The starting design is a 125-residue nanobody set against a largely helical surface of the protein ninG. Its CDR1 and CDR2 loops rest on a helix near the end of the target chain, while CDR3 reaches from that helix across neighboring loops to a second helix. All structures and outcomes here are computed, and none has been measured in an experiment.

Target sequence: MRKVYQRKCLVCKEKFTPQNNTQIVCSPSCSLEYLKKQRSKEWKEQKKVIKQSLETKSDVLRAVQIVFNTYIRLRDKDKNCVSCDKKLIGKYDAGHFFSVGAYPNLRFNENNVFGQCVHCNRDKHGNQKEYDLRLQKILSNKEYSELLESRNKPLKLTLDEVKELIYIYKEKIKELKTKN

Starting nanobody: AVQLQASGGGFVQPGGSLRLSCAASGFTFRIYGMGWFRQAPGKEREFVSAIRAFGSNTYYADSVKGRFTISRDNSKNTVYLQMNSLRAEDTATYYCAADSSVFYVSGSAESYEYWGQGTQVTVSS

This is the structural model for those sequences.
């Protein structure tokens, strides 16, 4: 002999008397809505797993680039534009000497990236001749030679290593702020 | 204040071993590359070994490769140089140094921002 008791409908939350042990919703309309919610919940969980599995090295590299560029701008605060030697006032860029497109292995080389005014970086397309001349004065002969040699040295990073770069450059930013 | 305190030098016979230590303070040790340099009297300071902050990669001058091992312990803010099969030409003052470059550990002394006082290593029969 079975006790018949009220259940709470999983959809509308109102109490009802179930017709059998397997009835978890009070009506056909709530049954339809329950199935829609289950499919939506399953889809949201699948989307979360897919989104996590699609986290690529490229996406993380873009995040690293933002933090790295912030570090470069902070490092070069109160210095002059690397290429035209005018004082950096207001907004300025982290300008790459060897471009990321042509030399992705140098994108985070700190001797390849300096504070550069927007005019030199954008209007003069990096102002490469003046950048090179100034860079040879900023870097020692050894540092400059090592930068040039590095063009031909591959830099292979795992996804975990790229993620660690975010931590490293955030810590470098903190360290610069405490020095100032 | 930044300090790099090198220790562990001494007098040793050829073929012997020494372990140098360099304790760091006053900066975030984990994010710095660490290097060892040496200078014999009348000679220029020369690169010996380095270890990156990132990826734990190590680098050695050809003259010490296979005999010396650099390592670091981030929990103790200390870098080490294990020197085996020592030779007379290894006699020098050994200096530890710190470089804020993440990827490109330089063999150039100019790239290193912080320097220790050095510890003497003498290898003689």
């Amino acid at each position: 002999m079975r006790k018949v008791y009220q259940r709470k409908c999983l959809v509308c939350k109102e109490k009802f008397t179930p017709q059998n042990n397997t009835q978890i919703v009070c009506s056909p309309s709530c049954s339809l809505e329950y199935l829609k919610k289950q499919r939506s919940k399953e889809w949201k969980e699948q989307k979360k797993v897919i989104k996590q599995s699609l986290e690529t090295k490229s996406d993380v590299l873009r995040a690293v680039q933002i933090v790295f560029n912030t570090y470069i701008r902070l490092r070069d605060k109160d210095k002059n534009c690397v290429s035209c030697d005018k004082k950096l006032i207001g907004k300025y860029d982290a300008g790459h000497f060897f471009s990321v497109g042509a030399y992705p292995n140098l994108r985070f080389n700190e001797n390849n990236v300096f504070g550069q005014c927007v005019h030199c970086n954008r209007d003069k397309h990096g102002n490469q001749k003046e950048y090179d001349l100034r860079l040879q004065k900023i870097l020692s002969n050894k540092e400059y030679s090592e930068l040039l040699e590095s063009r031909n040295k591959p830099l292979k990073l795992t996804l975990d290593e790229v993620k660690e770069l975010i931590y490293i450059y955030k810590e470098k930013i903190k360290e610069l702020k405490t020095k100032n | 204040a930044v300090q790099l305190q090198a220790s562990g030098g001494g007098f040793v016979q050829p073929g012997g071993s020494l372990r140098l230590s360099c304790a760091a303070s006053g900066f975030t040790f984990r994010i710095y590359g660490m290097g060892w340099f040496r200078q014999a009297p009348g000679k220029e300071r020369e690169f010996v070994s380095a270890i990156r902050a990132f990826g734990s990669n190590t680098y050695y001058a050809d003259s010490v490769k296979g005999r010396f091992t650099i390592s670091r312990d981030n929990s103790k803010n200390t870098v080490y140089l294990q020197m085996n099969s020592l030779r007379a030409e290894d006699t020098a003052t050994y200096y530890c140094a710190a470089d804020s470059s993440v990827f490109y550990v330089s063999g150039s002394a100019e790239s290193y921002e912080y320097w220790g006082q050095g510890t003497q290593v003498t290898v003689s029969s």

Residues are numbered sequentially along each chain, without an antibody numbering scheme. At the center of the interface, the binder's F54, V102 and F103 meet a hydrophobic patch that includes target F108, L157, L165 and I168. Polar contacts surround it, among them salt bridges from binder R30 to target E164 and from binder E113 to target K179. Each mutant is made from, and compared with, the best design so far, called the parent sequence.

The first mutant, S106T in CDR3, scores about level with the starting design. Serine hydrogen bonds to target E146, and threonine does the same. The hydroxyl is preserved and the added methyl group seems to offer nothing further, so the parent sequence keeps S106.

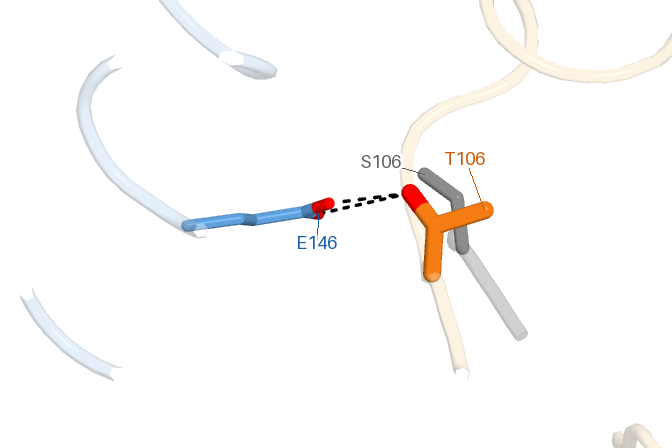
S106T beside target E146, with the old side chain in gray, the new one in orange and the target in blue. Each close-up shows one of several predicted models, with close polar atoms joined by dashes; the description keeps to bonds found in a majority of the models.

Y104L, also in CDR3, leaves predicted binding about the same. Tyrosine hydrogen bonds to the backbone of target N105 and lies against N109, whereas leucine makes no lasting contact with the target. The contacts do not explain why this loss costs so little. Tyrosine stays.

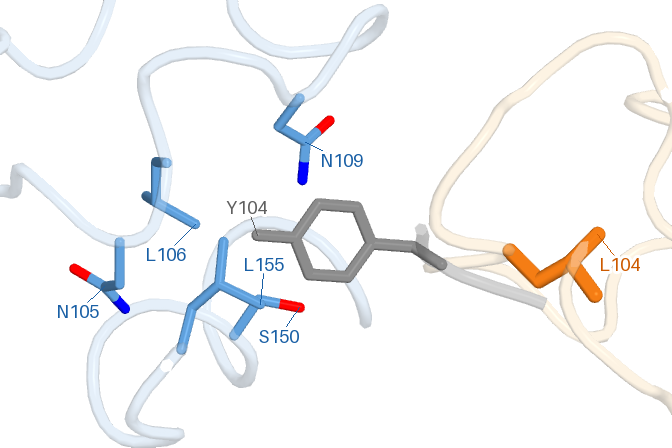
Y104L with target N105, L106, N109, S150 and L155.

Next door, F103L is predicted to bind more tightly. Phenylalanine sits among target F108, L155, L157 and L165, and leucine keeps all of these but L155. Elsewhere, binder R30 loses touch with target Y167, and binder F54 with target L157. Added contacts therefore cannot account for the gain, though a smaller, branched hydrophobic side chain may fit this patch more comfortably than a rigid ring. F103L enters the parent sequence.

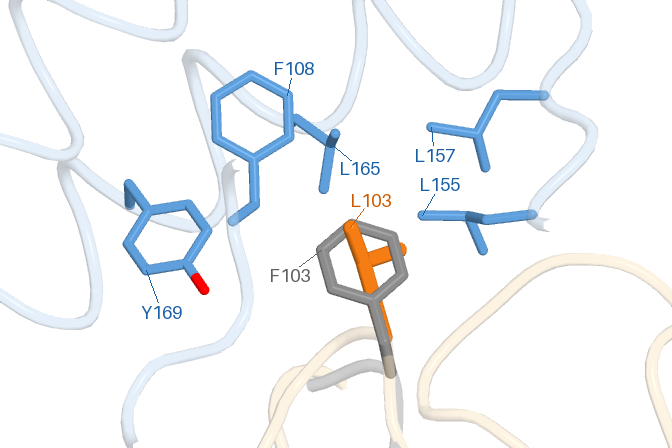
F103L among target F108, L155, L157, L165 and Y169.

In CDR1, the predicted effect of T28H is neutral. In the current parent sequence, threonine only grazes target E171 and E175. Histidine reaches further, hydrogen bonding to Y167 and E171 and resting against the latter. Such bonds at the edge of an interface may do little more than replace bonds to water. The substitution is not kept.

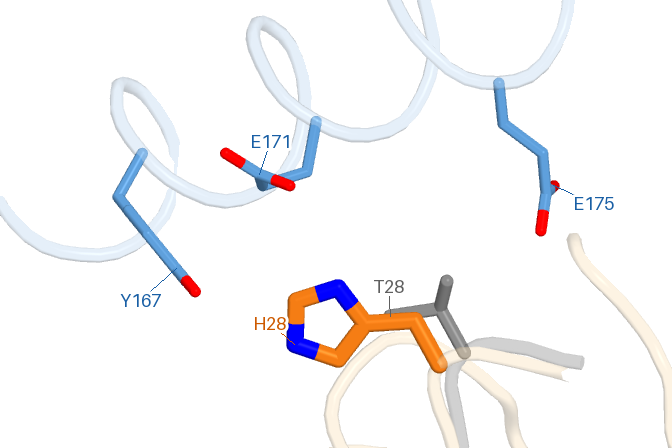
T28H near target Y167, E171 and E175.

The CDR3 substitution S108A comes out ahead in the prediction. Serine leans on target K142 and hydrogen bonds to E146 through both its backbone and its side chain. Alanine retains the K142 contact and the backbone bond, giving up only the hydroxyl's bond. One plausible reading is that a methyl group suits the hydrocarbon stem of the lysine and is easier to strip of water. The parent sequence now carries F103L and S108A.

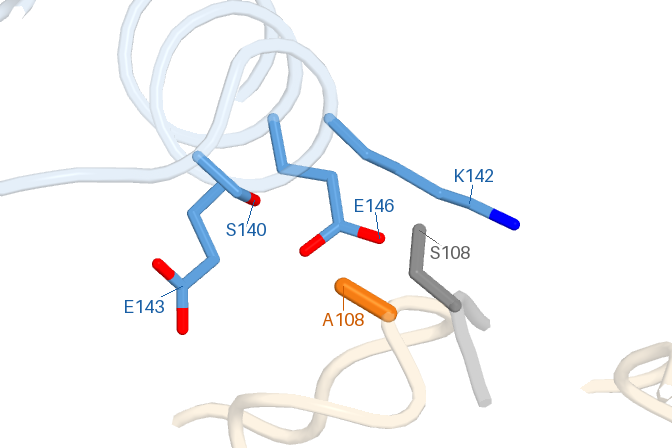
S108A alongside target S140, K142, E143 and E146.

Back at the center of the interface, L103Q is computed to be unfavorable. Leucine touches target F108, L157 and L165, while glutamine holds on to F108 alone. Binder Y104 also loses its bond to the target N105 backbone and its contact with F108, although binder F54 regains target L157. A polar amide is probably a poor match for these oily neighbors, and leucine remains.

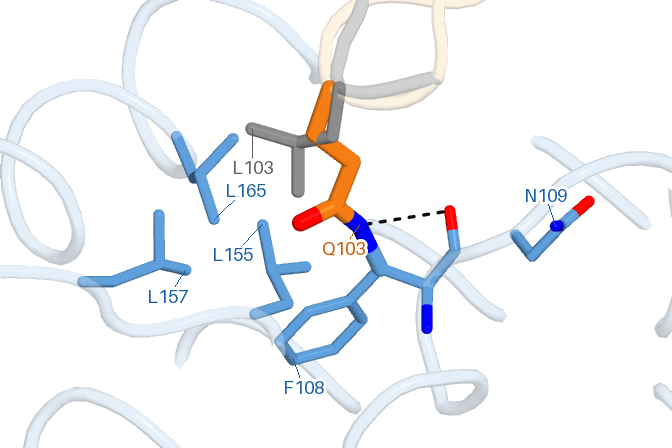
L103Q with target F108, N109, L155, L157 and L165.

The A108H mutant scores below the parent sequence. Like alanine, histidine contacts target K142, but it presses against E146 in place of the backbone hydrogen bond. The surrounding stretch of CDR3 changes too: binder G107 loses its backbone bond to target E146, binder S111 loses its bond to target E143, and binder E110 shifts from target S140 to K142. The ring appears too bulky to let the loop sit snugly on this helix, so alanine is retained.

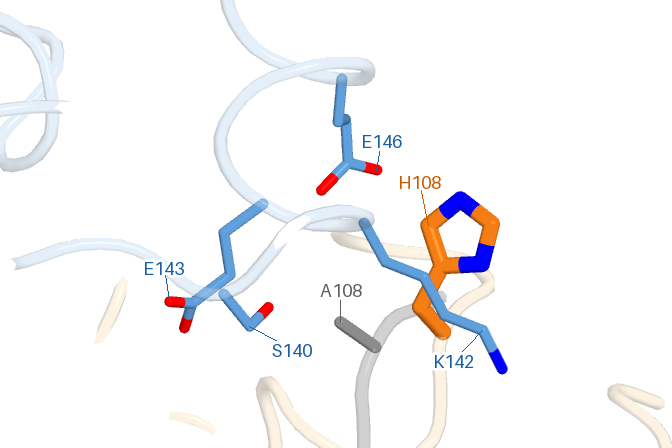
A108H alongside target S140, K142, E143 and E146.

T28N makes no appreciable difference to the prediction. The backbone of threonine now hydrogen bonds to target E175, whereas asparagine merely brushes Y167, E171 and E175. Taken with the histidine mutant, this suggests that position 28 contributes little whether it gains contacts or sheds them. T28 stays.

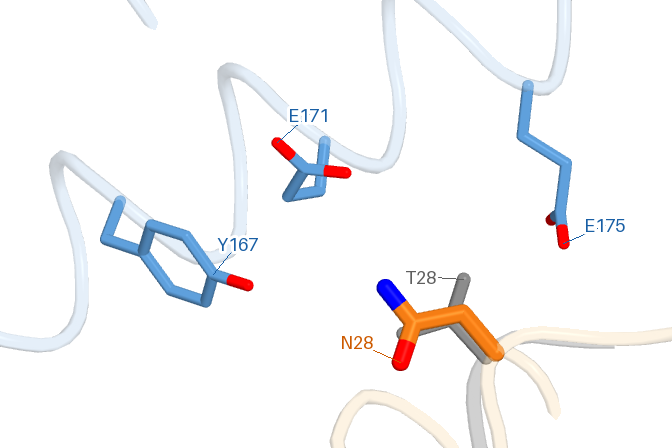
T28N near target Y167, E171 and E175.

Further along CDR1, the predicted effect of Y32T is negative. Tyrosine lies against target E175 and hydrogen bonds to it. Threonine finds no stable partner, and the backbone bond from binder T28 to E175 disappears as well. The shorter side chain probably cannot span the gap to the helix. The parent sequence keeps Y32.

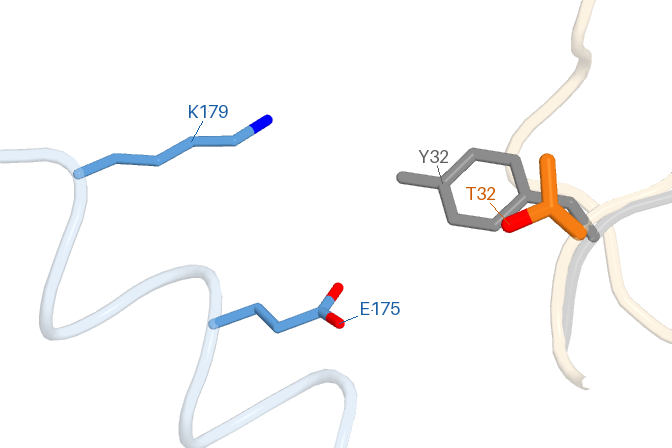
Y32T with target E175 and K179.

S101Q, in CDR3, is computed to be favorable. Serine is barely within reach of target E110 and K172. Glutamine settles against the target's E110 and hydrogen bonds to its backbone. Its extra length seems to carry a polar group to a target loop that serine could hardly use. S101Q joins F103L and S108A in the parent sequence.

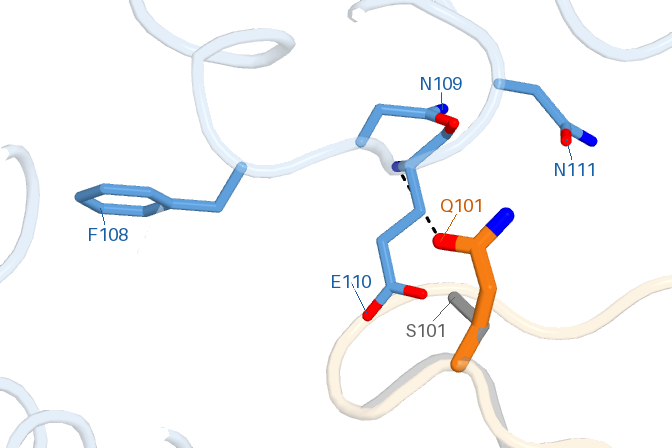
S101Q beside target F108, N109, E110 and N111.

With Y104R, the nanobody is predicted to bind more weakly. Tyrosine here bonds to the backbone of target N105 and rests on L106, F108 and N109, while arginine only skims N111 and E146. Binder Q101 gains a bond to target N111, but binder G107 loses its backbone bond to target K142. Since leucine gave up tyrosine's contacts without penalty in an earlier background, the trouble may lie in arginine's charge or its effect on the loop. The substitution is dropped.

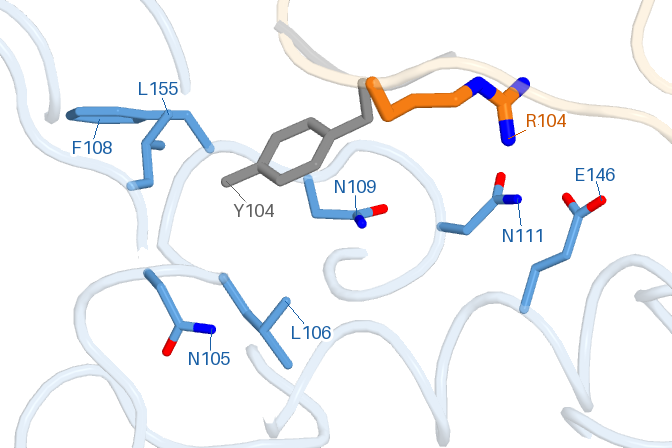
Y104R among target N105, L106, F108, N109, N111, E146 and L155.

The CDR1 mutant I31T comes out about even in the prediction. Isoleucine spreads across target I168, E171 and K172, whereas threonine touches only I168, and binder Y32 loses its hydrogen bond to target E175. The wider reach of isoleucine appears dispensable, but with no gain from the change, I31 remains.

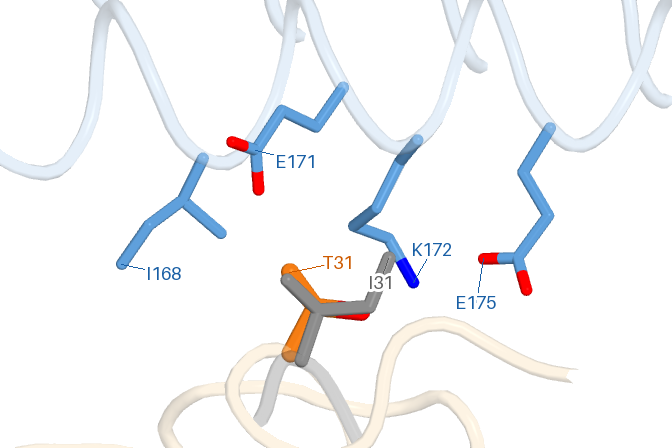
I31T with target I168, E171, K172 and E175.

In CDR2, S56N is computed to be neutral. Neither serine nor asparagine makes a persistent contact with the target, which is probably why exchanging them matters so little. The parent sequence is unchanged.

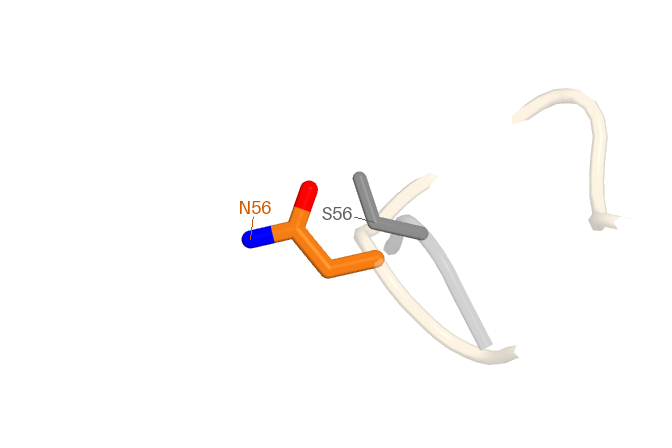
S56N, with no target residue close enough to be drawn.

S106R comes out behind in the prediction. The serine's hydrogen bond to target E146 gives way to an arginine bond to target N111. Binder Y104 picks up a contact with target L155, but the bonds from binder Y32 to target K179 and from the binder G107 backbone to target K142 are lost. A positive charge near a glutamate might look attractive, yet no salt bridge forms. Given that threonine was tolerated, a short hydroxyl side chain seems to fit the spacing better, and S106 stays.

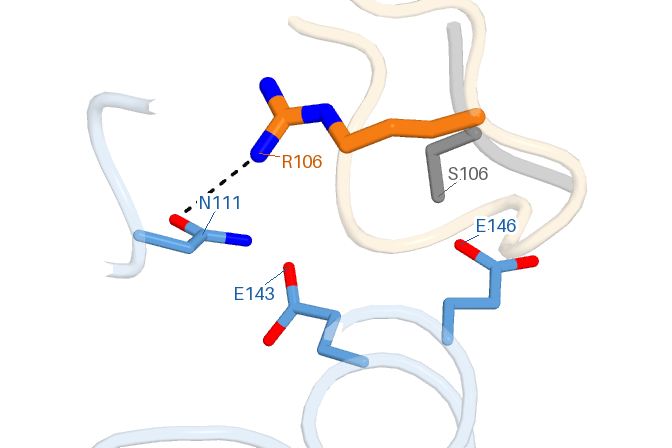
S106R near target N111, E143 and E146.

The I31N mutant scores on a par with the parent sequence. Asparagine keeps isoleucine's contact with target I168 and trades the packing against E171 and K172 for a hydrogen bond to E171. Binder Y32 lets go of target E175, while binder T28 bonds to it through its side chain instead of its backbone. The new bonds may offset the losses, and the result hints that Y32's value goes beyond its contact with E175. Isoleucine is kept.

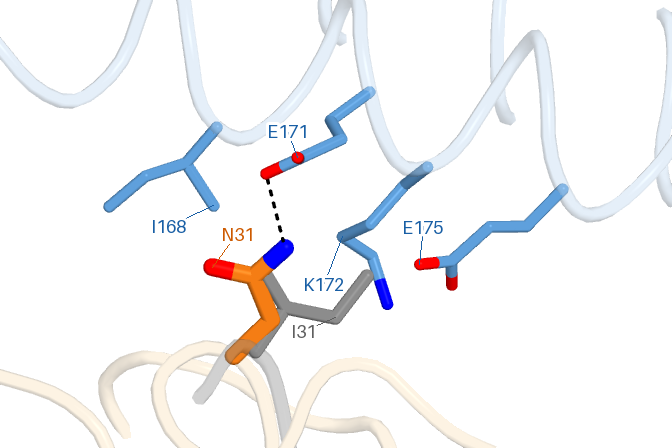
I31N with target I168, E171, K172 and E175.

Y104W is predicted to bind about as tightly as the parent sequence. Tryptophan preserves tyrosine's bond to the target N105 backbone and its contacts with L106 and N109. It leaves target F108 and adds packing against N105, S150, K153 and L155. Meanwhile, binder E110 loses its hydrogen bond to target S140 and its contact with E143, which may cancel any benefit of the larger ring. Tyrosine stays.

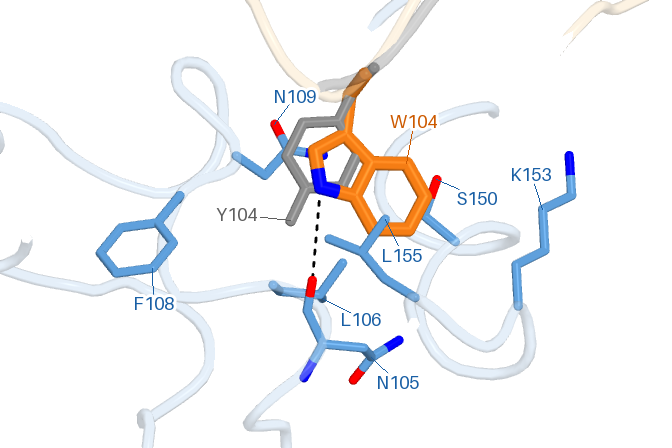
Y104W among target N105, L106, F108, N109, S150, K153 and L155.

The best design overall carries F103L, S108A and S101Q, all in CDR3. It scores far above the starting design, and its interface is predicted with confidence.

Final nanobody: AVQLQASGGGFVQPGGSLRLSCAASGFTFRIYGMGWFRQAPGKEREFVSAIRAFGSNTYYADSVKGRFTISRDNSKNTVYLQMNSLRAEDTATYYCAADSQVLYVSGAAESYEYWGQGTQVTVSS

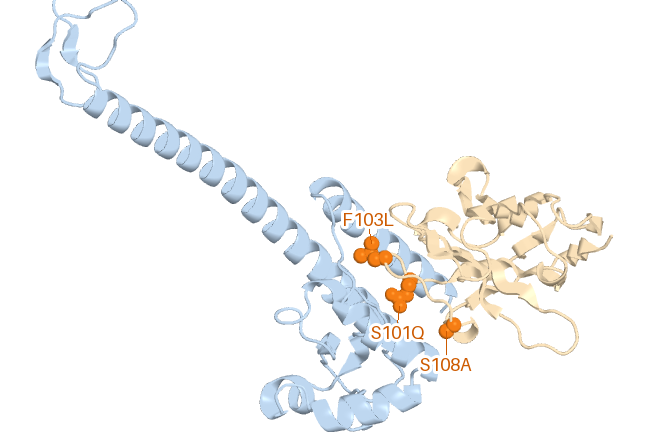
The final complex, with the target in pale blue, the binder in pale orange and the side chains changed by S101Q, F103L and S108A as orange spheres.

Against this target, the predictions favor a hydrophobic center with well-fitted side chains around it. Binder F54, V102 and L103 cover the patch formed by target F108, L155, L157, L165, I168 and Y169. Of these binder positions only 103 was varied, and there leucine is preferred to both the larger phenylalanine and the polar glutamine. Glutamine does suit position 101, where it reaches the backbone of target E110. Position 104 accepts tyrosine, tryptophan or leucine, but arginine is disfavored.

Where CDR3 passes target K142, E143 and E146, the predictions favor small residues: serine or threonine at 106 and alanine at 108. Arginine at 106 and histidine at 108 are best avoided, as each comes with the loss of neighboring hydrogen bonds. In CDR1, tyrosine is preferred to threonine at 32, facing target E175 and K179, while positions 28 and 31, like 56 in CDR2, are indifferent to the substitutions tried. The salt bridges from binder R30 and E113 persist, though their worth is untested. Throughout, a side chain's size and polarity are a better guide to predicted binding than how much of the target it touches.